Antibody Fv variants against an Imm33 domain protein

The target was the immunity protein Imm33 domain-containing protein from Actinomycetes.

Target sequence: MSQYVEFIPKAGAAMTTHNVLNGAGRIKWMLRVPPKAPADNGWRIFSEIDTSEYLADTNNFEIVDYNELCGMEPALIGIWDLPIGSDLQMVIDEDGKHIFDTPTGRKIPLEEQYIPPQFRQ

Starting Fv, with heavy and light chains each numbered sequentially: VH: QVQLVQSGAEVKKPGASVKVSCKASGYTFTNYYMNWVRQAPRQGLEWMGMIDIENGDTRYAQKFKDRVTMTRDTSTSTVYMELSSLRSEDTAVYYCARGLKGPSPGRLDYWGQGTLVTVSS VL: DIVMTQTPLSLSVTPGQPASISCRSSESLLGPFYTEKLYWYLHKPGQPPQLLIYLISMRASGVPDRFSGSGSGTDFTLKISRVEAEDVGVYYCMQSLEYPLTFGGGTKVEIK

Co-folded model of the target and the binder:
């Protein structure tokens, strides 16, 4: 039985693609838009293989609990409280996973990233 | 700071070609698209095409497809737009505009100062 | 191609008063994840165009909160709650749902 972990209290739900959920593509782009419903936290999570044609088909989308996505990809924990309008990409190198602001190309430093309550000092 | 600096104004005869340059600075050049948009006198904005700086792939509006060529030089961080077989209707200000990569490619966030091209007998 | 139609063609506004600009697309601009591919640009005299609003309602960096965008499907609106002298210029909507990217015909905003 897989274990649910609540990294973020009341994080709500995000939208993502089947390519992310079935592991066909690694998470690459993260966009935060105004929420469309009370449970919607505004995060939109895309894989590196999601083409414009794939994204045009609404059958390829899923609404998913945000903490479940964080369990699949822990880098999503750190972006949690970045503002609506955030447009990010994940880059993986030999030193690990890094989050970049797409418009500026600036690396988001760990000091600006969210830390779950249970991991704070 | 992101900056796009274009080449200077040009005066051409009908049937000639023009090549406008756009030099980028202040960001990682290869991580973005570059678009070209023009404005003829008393007209609106018209998208001409774009180039993916990383691999050189282009997409042109059908109206210009037979006459426009977009190229880039990553060593000088410069994009070029060449328009051939010029007509008087091609008199316009030509802008380069940086486009974000990812699932929302139409975000043209930084624009060059514009290059006036005048086509007259 | 998706045709973008703006109204009015021009708008003369007393400083401090609101302004409203309409944009209609020939096709629904609804994209994936309820993101509608609609953008607003301002072309001030003597300057290149600048991005004001992306994805219908998101203000670009540095854009004052007196600018707001709204709409869905084929009908979109840019509002300026209190027009200032620096807001003079031509406003354009643009769609990026499909290539070619297309702009509205523009709305000239003037101070009277």
């Amino acid at each position: 039985m897989s274990q649910y972990v609540e990294f973020i209290p009341k994080a709500g739900a995000a939208m993502t693609t089947h390519n992310v959920l079935n592991g066909a593509g690694r998470i690459k782009w993260m966009l935060r838009v105004p929420p469309k419903a009370p449970a919607d936290n505004g995060w939109r999570i895309f894989s590196e293989i999601d083409t414009s044609e794939y994204l045009a088909d609404t059958n390829n989308f899923e609404i998913v609990d945000y903490n479940e996505l964080c369990g699949m990809e822990p880098a999503l924990i750190g972006i949690w409280d970045l503002p609506i309008g955030s447009d990010l990409q994940m880059v993986i190198d030999e030193d690990g996973k890094h989050i970049f602001d797409t418009p500026t190309g600036r690396k988001i430093p760990l000091e600006e990233q969210y830390i779950p309550p249970q991991f704070r000092q | 700071q992101v900056q796009l600096v274009q080449s200077g104004a040009e005066v051409k005869k009908p049937g000639a070609s023009v090549k406008v340059s756009c030099k980028a600075s202040g960001y990682t050049f290869t991580n973005y698209y570059m678009n070209w948009v023009r404005q003829a006198p008393r007209q609106g904005l018209e998208w001409m095409g774009m180039i993916d700086i990383e691999n050189g792939d282009t997409r042109y509006a059908q109206k210009f497809k037979d006459r426009v060529t977009m190229t880039r030089d990553t060593s000088t961080s410069t994009v070029y737009m060449e328009l051939s077989s010029l007509r008087s209707e091609d008199t316009a200000v030509y802008y380069c505009a940086r486009g974000l990569k990812g699932p929302s490619p139409g975000r043209l966030d930084y624009w060059g100062q514009g290059t006036l091209v005048t086509v007259s007998s | 191609d998706i045709v973008m139609t703006q109204t009015p063609l021009s708008l003369s506004v007393t400083p401090g008063q609101p302004a409203s600009i309409s944009c209609r697309s020939s096709e629904s601009l609804l994209g994936p994840f309820y993101t509608e591919k609609l953008y607003w640009y301002l072309h001030k005299p003597g300057q290149p165009p600048q991005l004001l609003i992306y994805l219908i309602s998101m203000r670009a960096s540095g854009v004052p909160d007196r600018f707001s965008g709204s709409g869905s499907g084929t009908d979109f609106t840019l509002k300026i709650s209190r027009v200032e002298a620096e807001d003079v210029g031509v406003y354009y909507c643009m769609q990026s749902l499909e290539y070619p990217l297309t702009f509205g015909g523009g709305t000239k905003v003037e101070i009277k």

All structures and binding effects described here were computed, not measured.

Step 1. Heavy P105R replaced a CDR-H3 proline whose contacts were unknown, because the starting Fv could not be placed reliably on the target. The prediction was that it may make the binder more potent than the start. The arginine formed a hydrogen bond to target S52, which a proline side chain cannot do, and this probably helped anchor the loop. This variant became the reference, the design on which the next replacement was made.

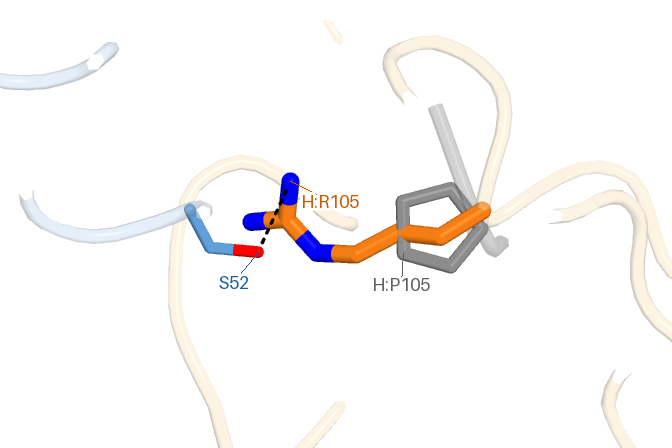
Heavy P105R near target S52, with the old side chain in gray, the new one in orange and the target in blue. Dashes in these pictures mark polar contacts in a single prediction; the text follows the consensus of the predictions, so the two can differ.

Step 2. Light M58V changed a CDR-L2 methionine that lay against target I84 and G85. It greatly improved predicted binding and was kept. Valine touched target G85 and P34, and light L55 gained target V33 and P34, while heavy L100 lost target T102 and heavy R107 lost target P103. The shorter side chain may have let CDR-L2 settle closer to the target.

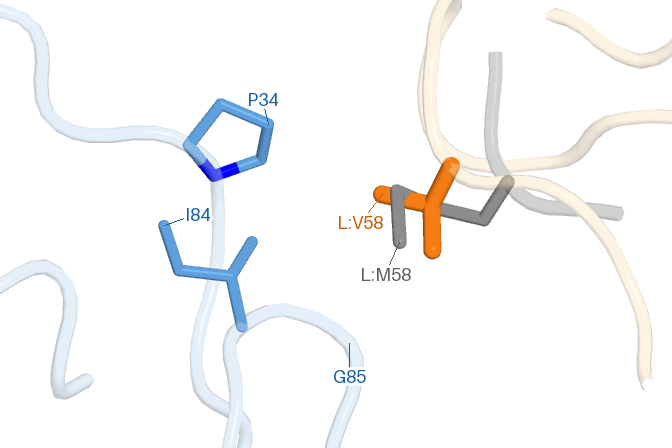
Light M58V with target P34, I84 and G85.

Step 3. Heavy G102S added a side chain to a CDR-H3 glycine that only grazed target W29. Against the reference, the computed outcome was strongly negative for binding, and glycine stayed. Serine hydrogen-bonded to target S52 and heavy R59 paired with target E53, but the salt bridge from heavy R107 to target D87 broke. The new polar contacts apparently came at the price of a less favorable loop position.

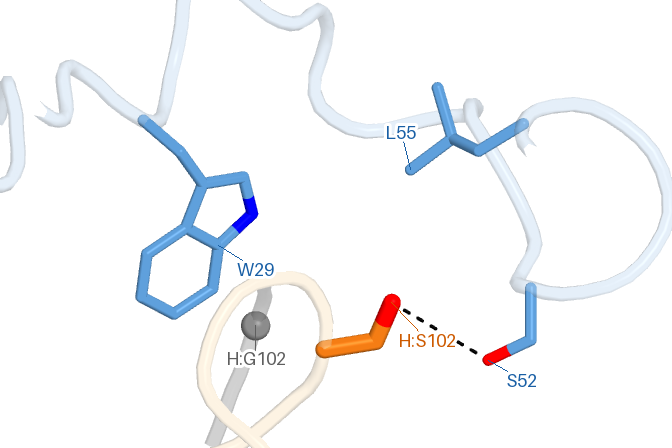
Heavy G102S with target W29, S52 and L55.

Step 4. Heavy L100Y replaced a CDR-H3 leucine that rested on target P103. As modelled, it may leave the binder far less potent than the reference, so it was dropped. The Fv no longer had a dependable placement, leaving no contacts to explain the result. The larger, stiffer ring may simply not have fitted.

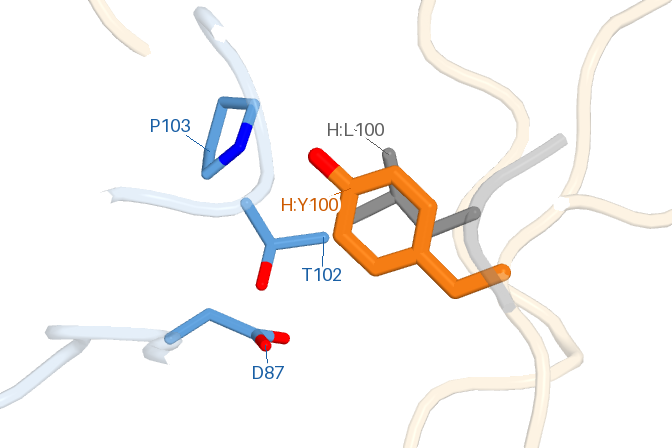
Heavy L100Y with target D87, T102 and P103.

Step 5. Heavy G102M put a long nonpolar side chain on the glycine at the edge of target W29. It sharply weakened predicted binding and was not kept. Methionine reached target W29, D50, T51 and L55, heavy P103 gained target L31, and light P32 gained target L55. As with serine, however, heavy R107 lost target D87. The shared loss with such different side chains suggested that the loop needed glycine's small size or backbone freedom.

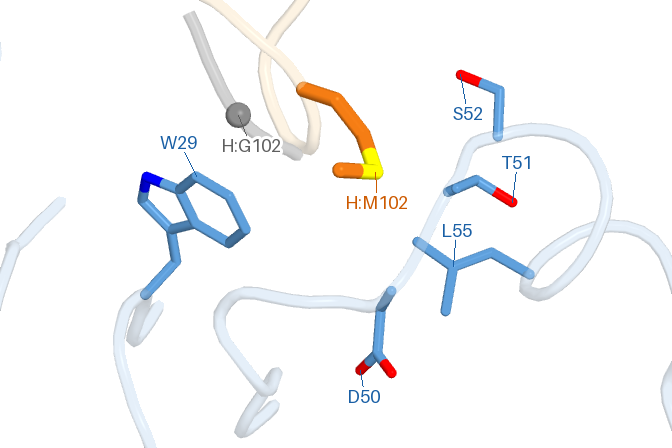
Heavy G102M with target W29, D50, T51 and L55.

Step 6. Heavy P103M replaced a CDR-H3 proline seated against the aromatic rings of target W29 and F46. The computed comparison with the reference was strongly negative for binding, and proline stayed. Methionine traded target W29 for L55, and both the heavy R105 bond to target S52 and the heavy R107 bridge to target D87 disappeared. New contacts from heavy L100, heavy R107 and light P32 did not compensate. Proline's rigidity probably helped aim both arginines.

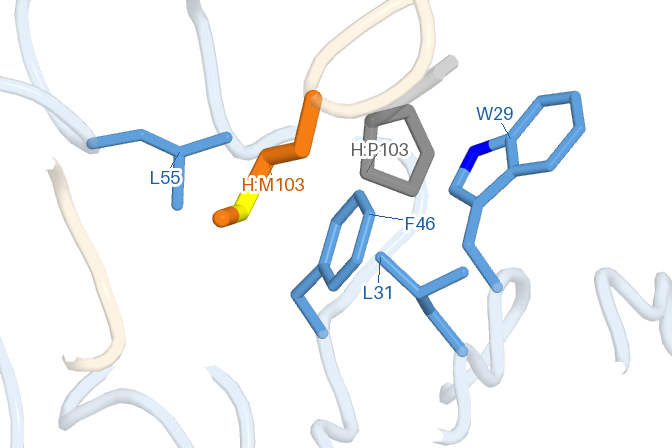
Heavy P103M with target W29, L31, F46 and L55.

Step 7. Light T35I changed a CDR-L1 threonine that touched target V33. The prediction was that it may render the binder more potent, and it joined the reference. Isoleucine kept that contact and added target L31, R44 and F46. Heavy P103 also gained target L31 and light P32 gained target L55, though light V58 left target P34. A larger branched side chain without the hydroxyl likely suited this mostly nonpolar patch.

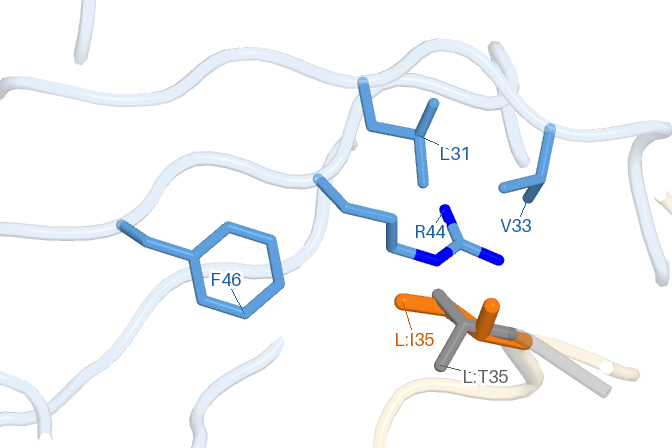
Light T35I with target L31, V33, R44 and F46.

Step 8. Heavy S104K replaced a CDR-H3 serine that hydrogen-bonded to target D87. It greatly weakened modelled binding and was dropped. Lysine lay against target L31 and D87 but formed neither a hydrogen bond nor a salt bridge, despite its complementary charge. Light F33 gained packing against target R44, and light P32 lost target L55. Lysine was probably too long to place its amine where the hydroxyl had been.

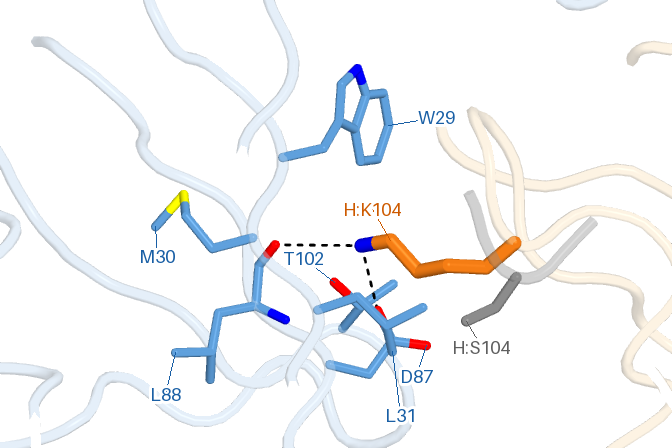
Heavy S104K with target residues including L31 and D87.

Step 9. Light I35S shortened the isoleucine that contacted target L31, V33, R44 and F46. Computed against the reference, the outcome was negative for binding, so isoleucine stayed. Serine retained only target V33. Heavy K101 gained target W29, light P32 exchanged target L55 for F61, and light F33 lost target T16. Like threonine, this small polar residue seemed to leave the patch underfilled.

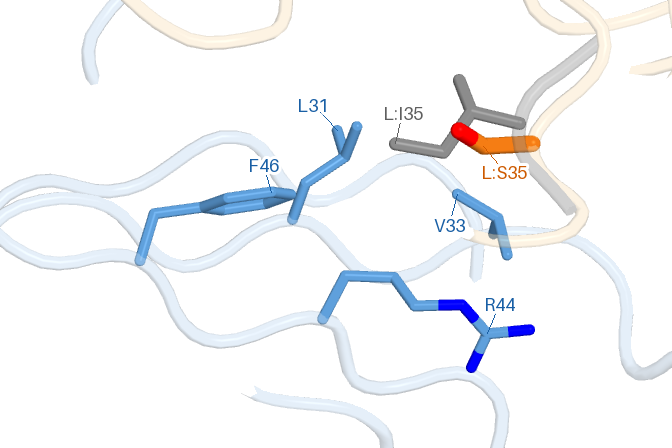
Light I35S with target L31, V33, R44 and F46.

Step 10. Heavy P103D put an acid in place of the proline, which by now touched target W29, L31 and F46. By prediction it may make the binder much less potent than the reference, and it was set aside. Aspartate only brushed target F46 and L55. Heavy R105 and R107 lost their bonds to target S52 and D87, and light I35 lost target L31. A charge on a nonpolar surface likely compounded the loss of proline's shape.

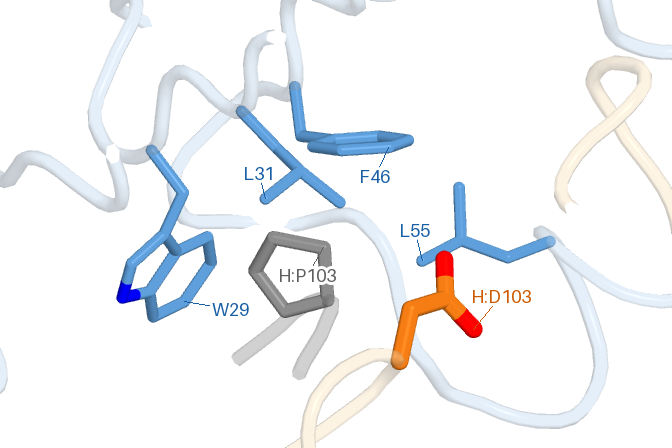
Heavy P103D with target W29, L31, F46 and L55.

Step 11. Light P32I replaced a CDR-L1 proline lying on the helical target residues L55 and A56. It had essentially no effect on predicted binding, and the reference kept proline. Isoleucine contacted target A56, T58 and F61, apparently exchanging one set of packing contacts for another of similar worth.

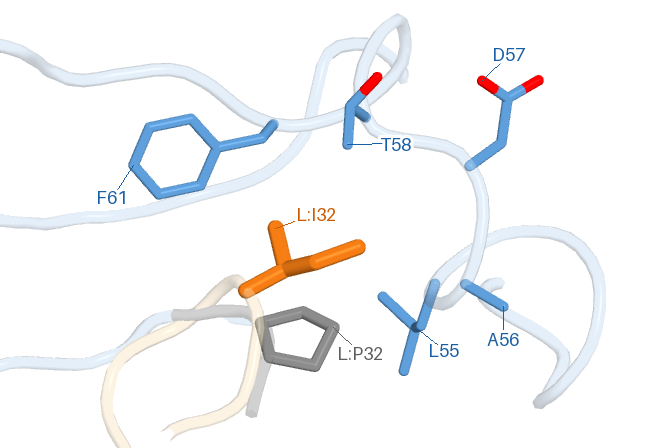
Light P32I with target L55, A56, T58 and F61.

Step 12. Heavy S104H put a ring in place of the serine bonded to target D87. The computed result relative to the reference was negative for binding, and serine stayed. Histidine leaned on target L31 without replacing the hydrogen bond, while heavy P103 lost target L31 and heavy R107 lost its salt bridge. Together with the lysine result, this suggested room for only a small hydrogen-bond donor.

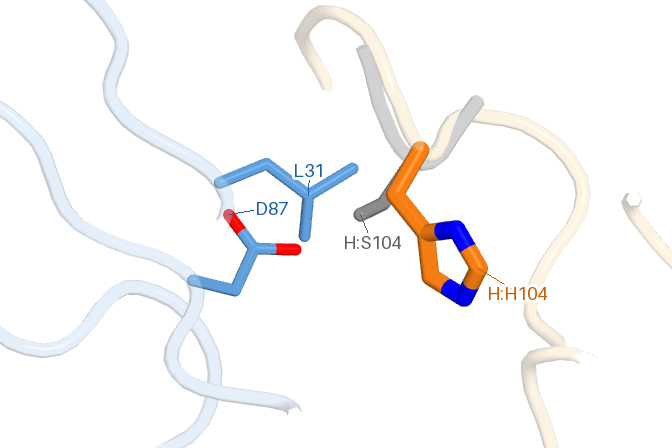
Heavy S104H with target L31 and D87.

Step 13. Heavy P103I placed a branched nonpolar residue where proline met target W29, L31 and F46. As modelled, it may leave the binder less potent than the reference, and it was not kept. Isoleucine touched target F46 and L55. Heavy R105 lost target S52, and heavy R107 swapped target D87 for the backbone of target G85. Light V58 regained target P34, while light F33 lost target T16. All the replacements of this proline broke the same arginine contacts, pointing to a need for its shape beyond nonpolar character alone.

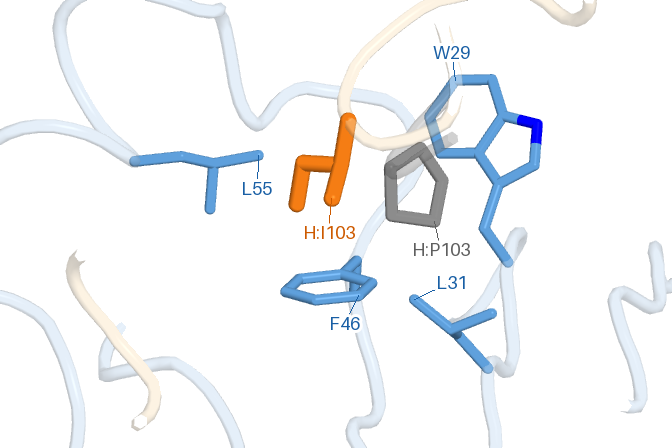
Heavy P103I with target W29, L31, F46 and L55.

Step 14. Heavy K101M removed the charge from a CDR-H3 position in marginal contact with target W29. It left predicted binding about unchanged, and lysine stayed. Methionine made the same glancing contact, so the charge probably contributed little to the interface.

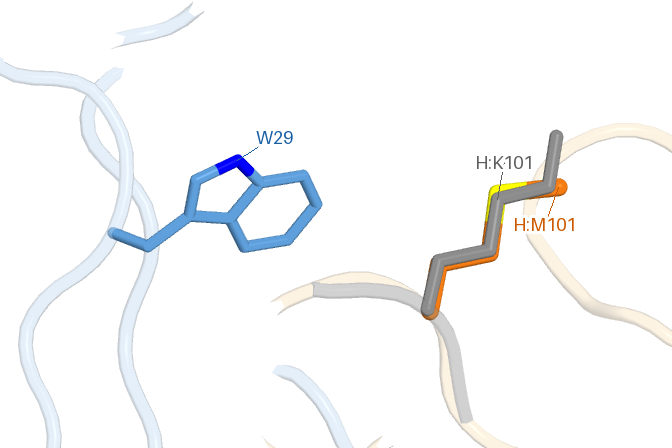
Heavy K101M with target W29.

Step 15. Light L30Q replaced a CDR-L1 leucine that just reached target K36. Against the reference, the computed outcome was flat for binding, and leucine stayed. Glutamine made no consistent target contact, while light V58 regained target P34 and light I35 lost target V33. The position appeared to be peripheral.

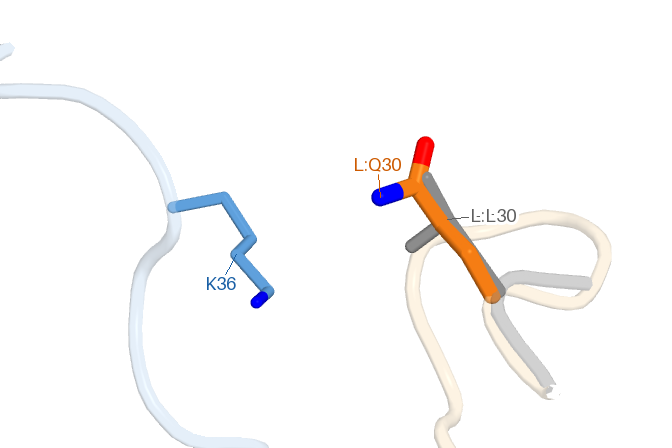
Light L30Q with target K36.

The best design carried heavy P105R, light M58V and light T35I. Its interface was modelled with confidence, and its predicted binding was far better than that of the start.

Final Fv: VH: QVQLVQSGAEVKKPGASVKVSCKASGYTFTNYYMNWVRQAPRQGLEWMGMIDIENGDTRYAQKFKDRVTMTRDTSTSTVYMELSSLRSEDTAVYYCARGLKGPSRGRLDYWGQGTLVTVSS VL: DIVMTQTPLSLSVTPGQPASISCRSSESLLGPFYIEKLYWYLHKPGQPPQLLIYLISVRASGVPDRFSGSGSGTDFTLKISRVEAEDVGVYYCMQSLEYPLTFGGGTKVEIK

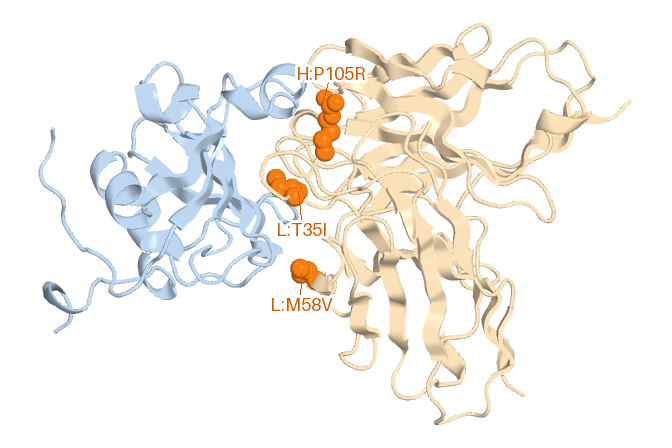
The whole final complex, with the target in pale blue, the binder in pale orange and the side chains that differ from the start as orange spheres.

Against this target, the predictions favored a precisely shaped CDR-H3. That meant glycine at heavy 102, proline at heavy 103 against target W29, L31 and F46, and arginine at heavy 105 reaching target S52. Target D87 was held by a small donor, heavy S104, and a positive charge, heavy R107. Heavy L100 rested on target P103, while heavy Y32 and R98, which were never varied, bonded to the backbone of the same target loop.

On the light chain, the predictions favored a branched nonpolar residue at 35, large enough to cover target L31, V33 and F46, and a compact one at 58 beside target G85. Among the unvaried residues, light F33 packed widely around target F46, L55 and F61, light Y34 and E36 engaged target K36, and light Y54 bonded to the backbone of target G85. Heavy 101, light 30 and light 32 each tolerated the replacement tried. The predictions disfavored tyrosine at heavy 100, added bulk at heavy 102 or 104, loss of proline at heavy 103 and small polar residues at light 35. Extra contacts did not improve predicted binding when they came at the expense of the bonds to target D87.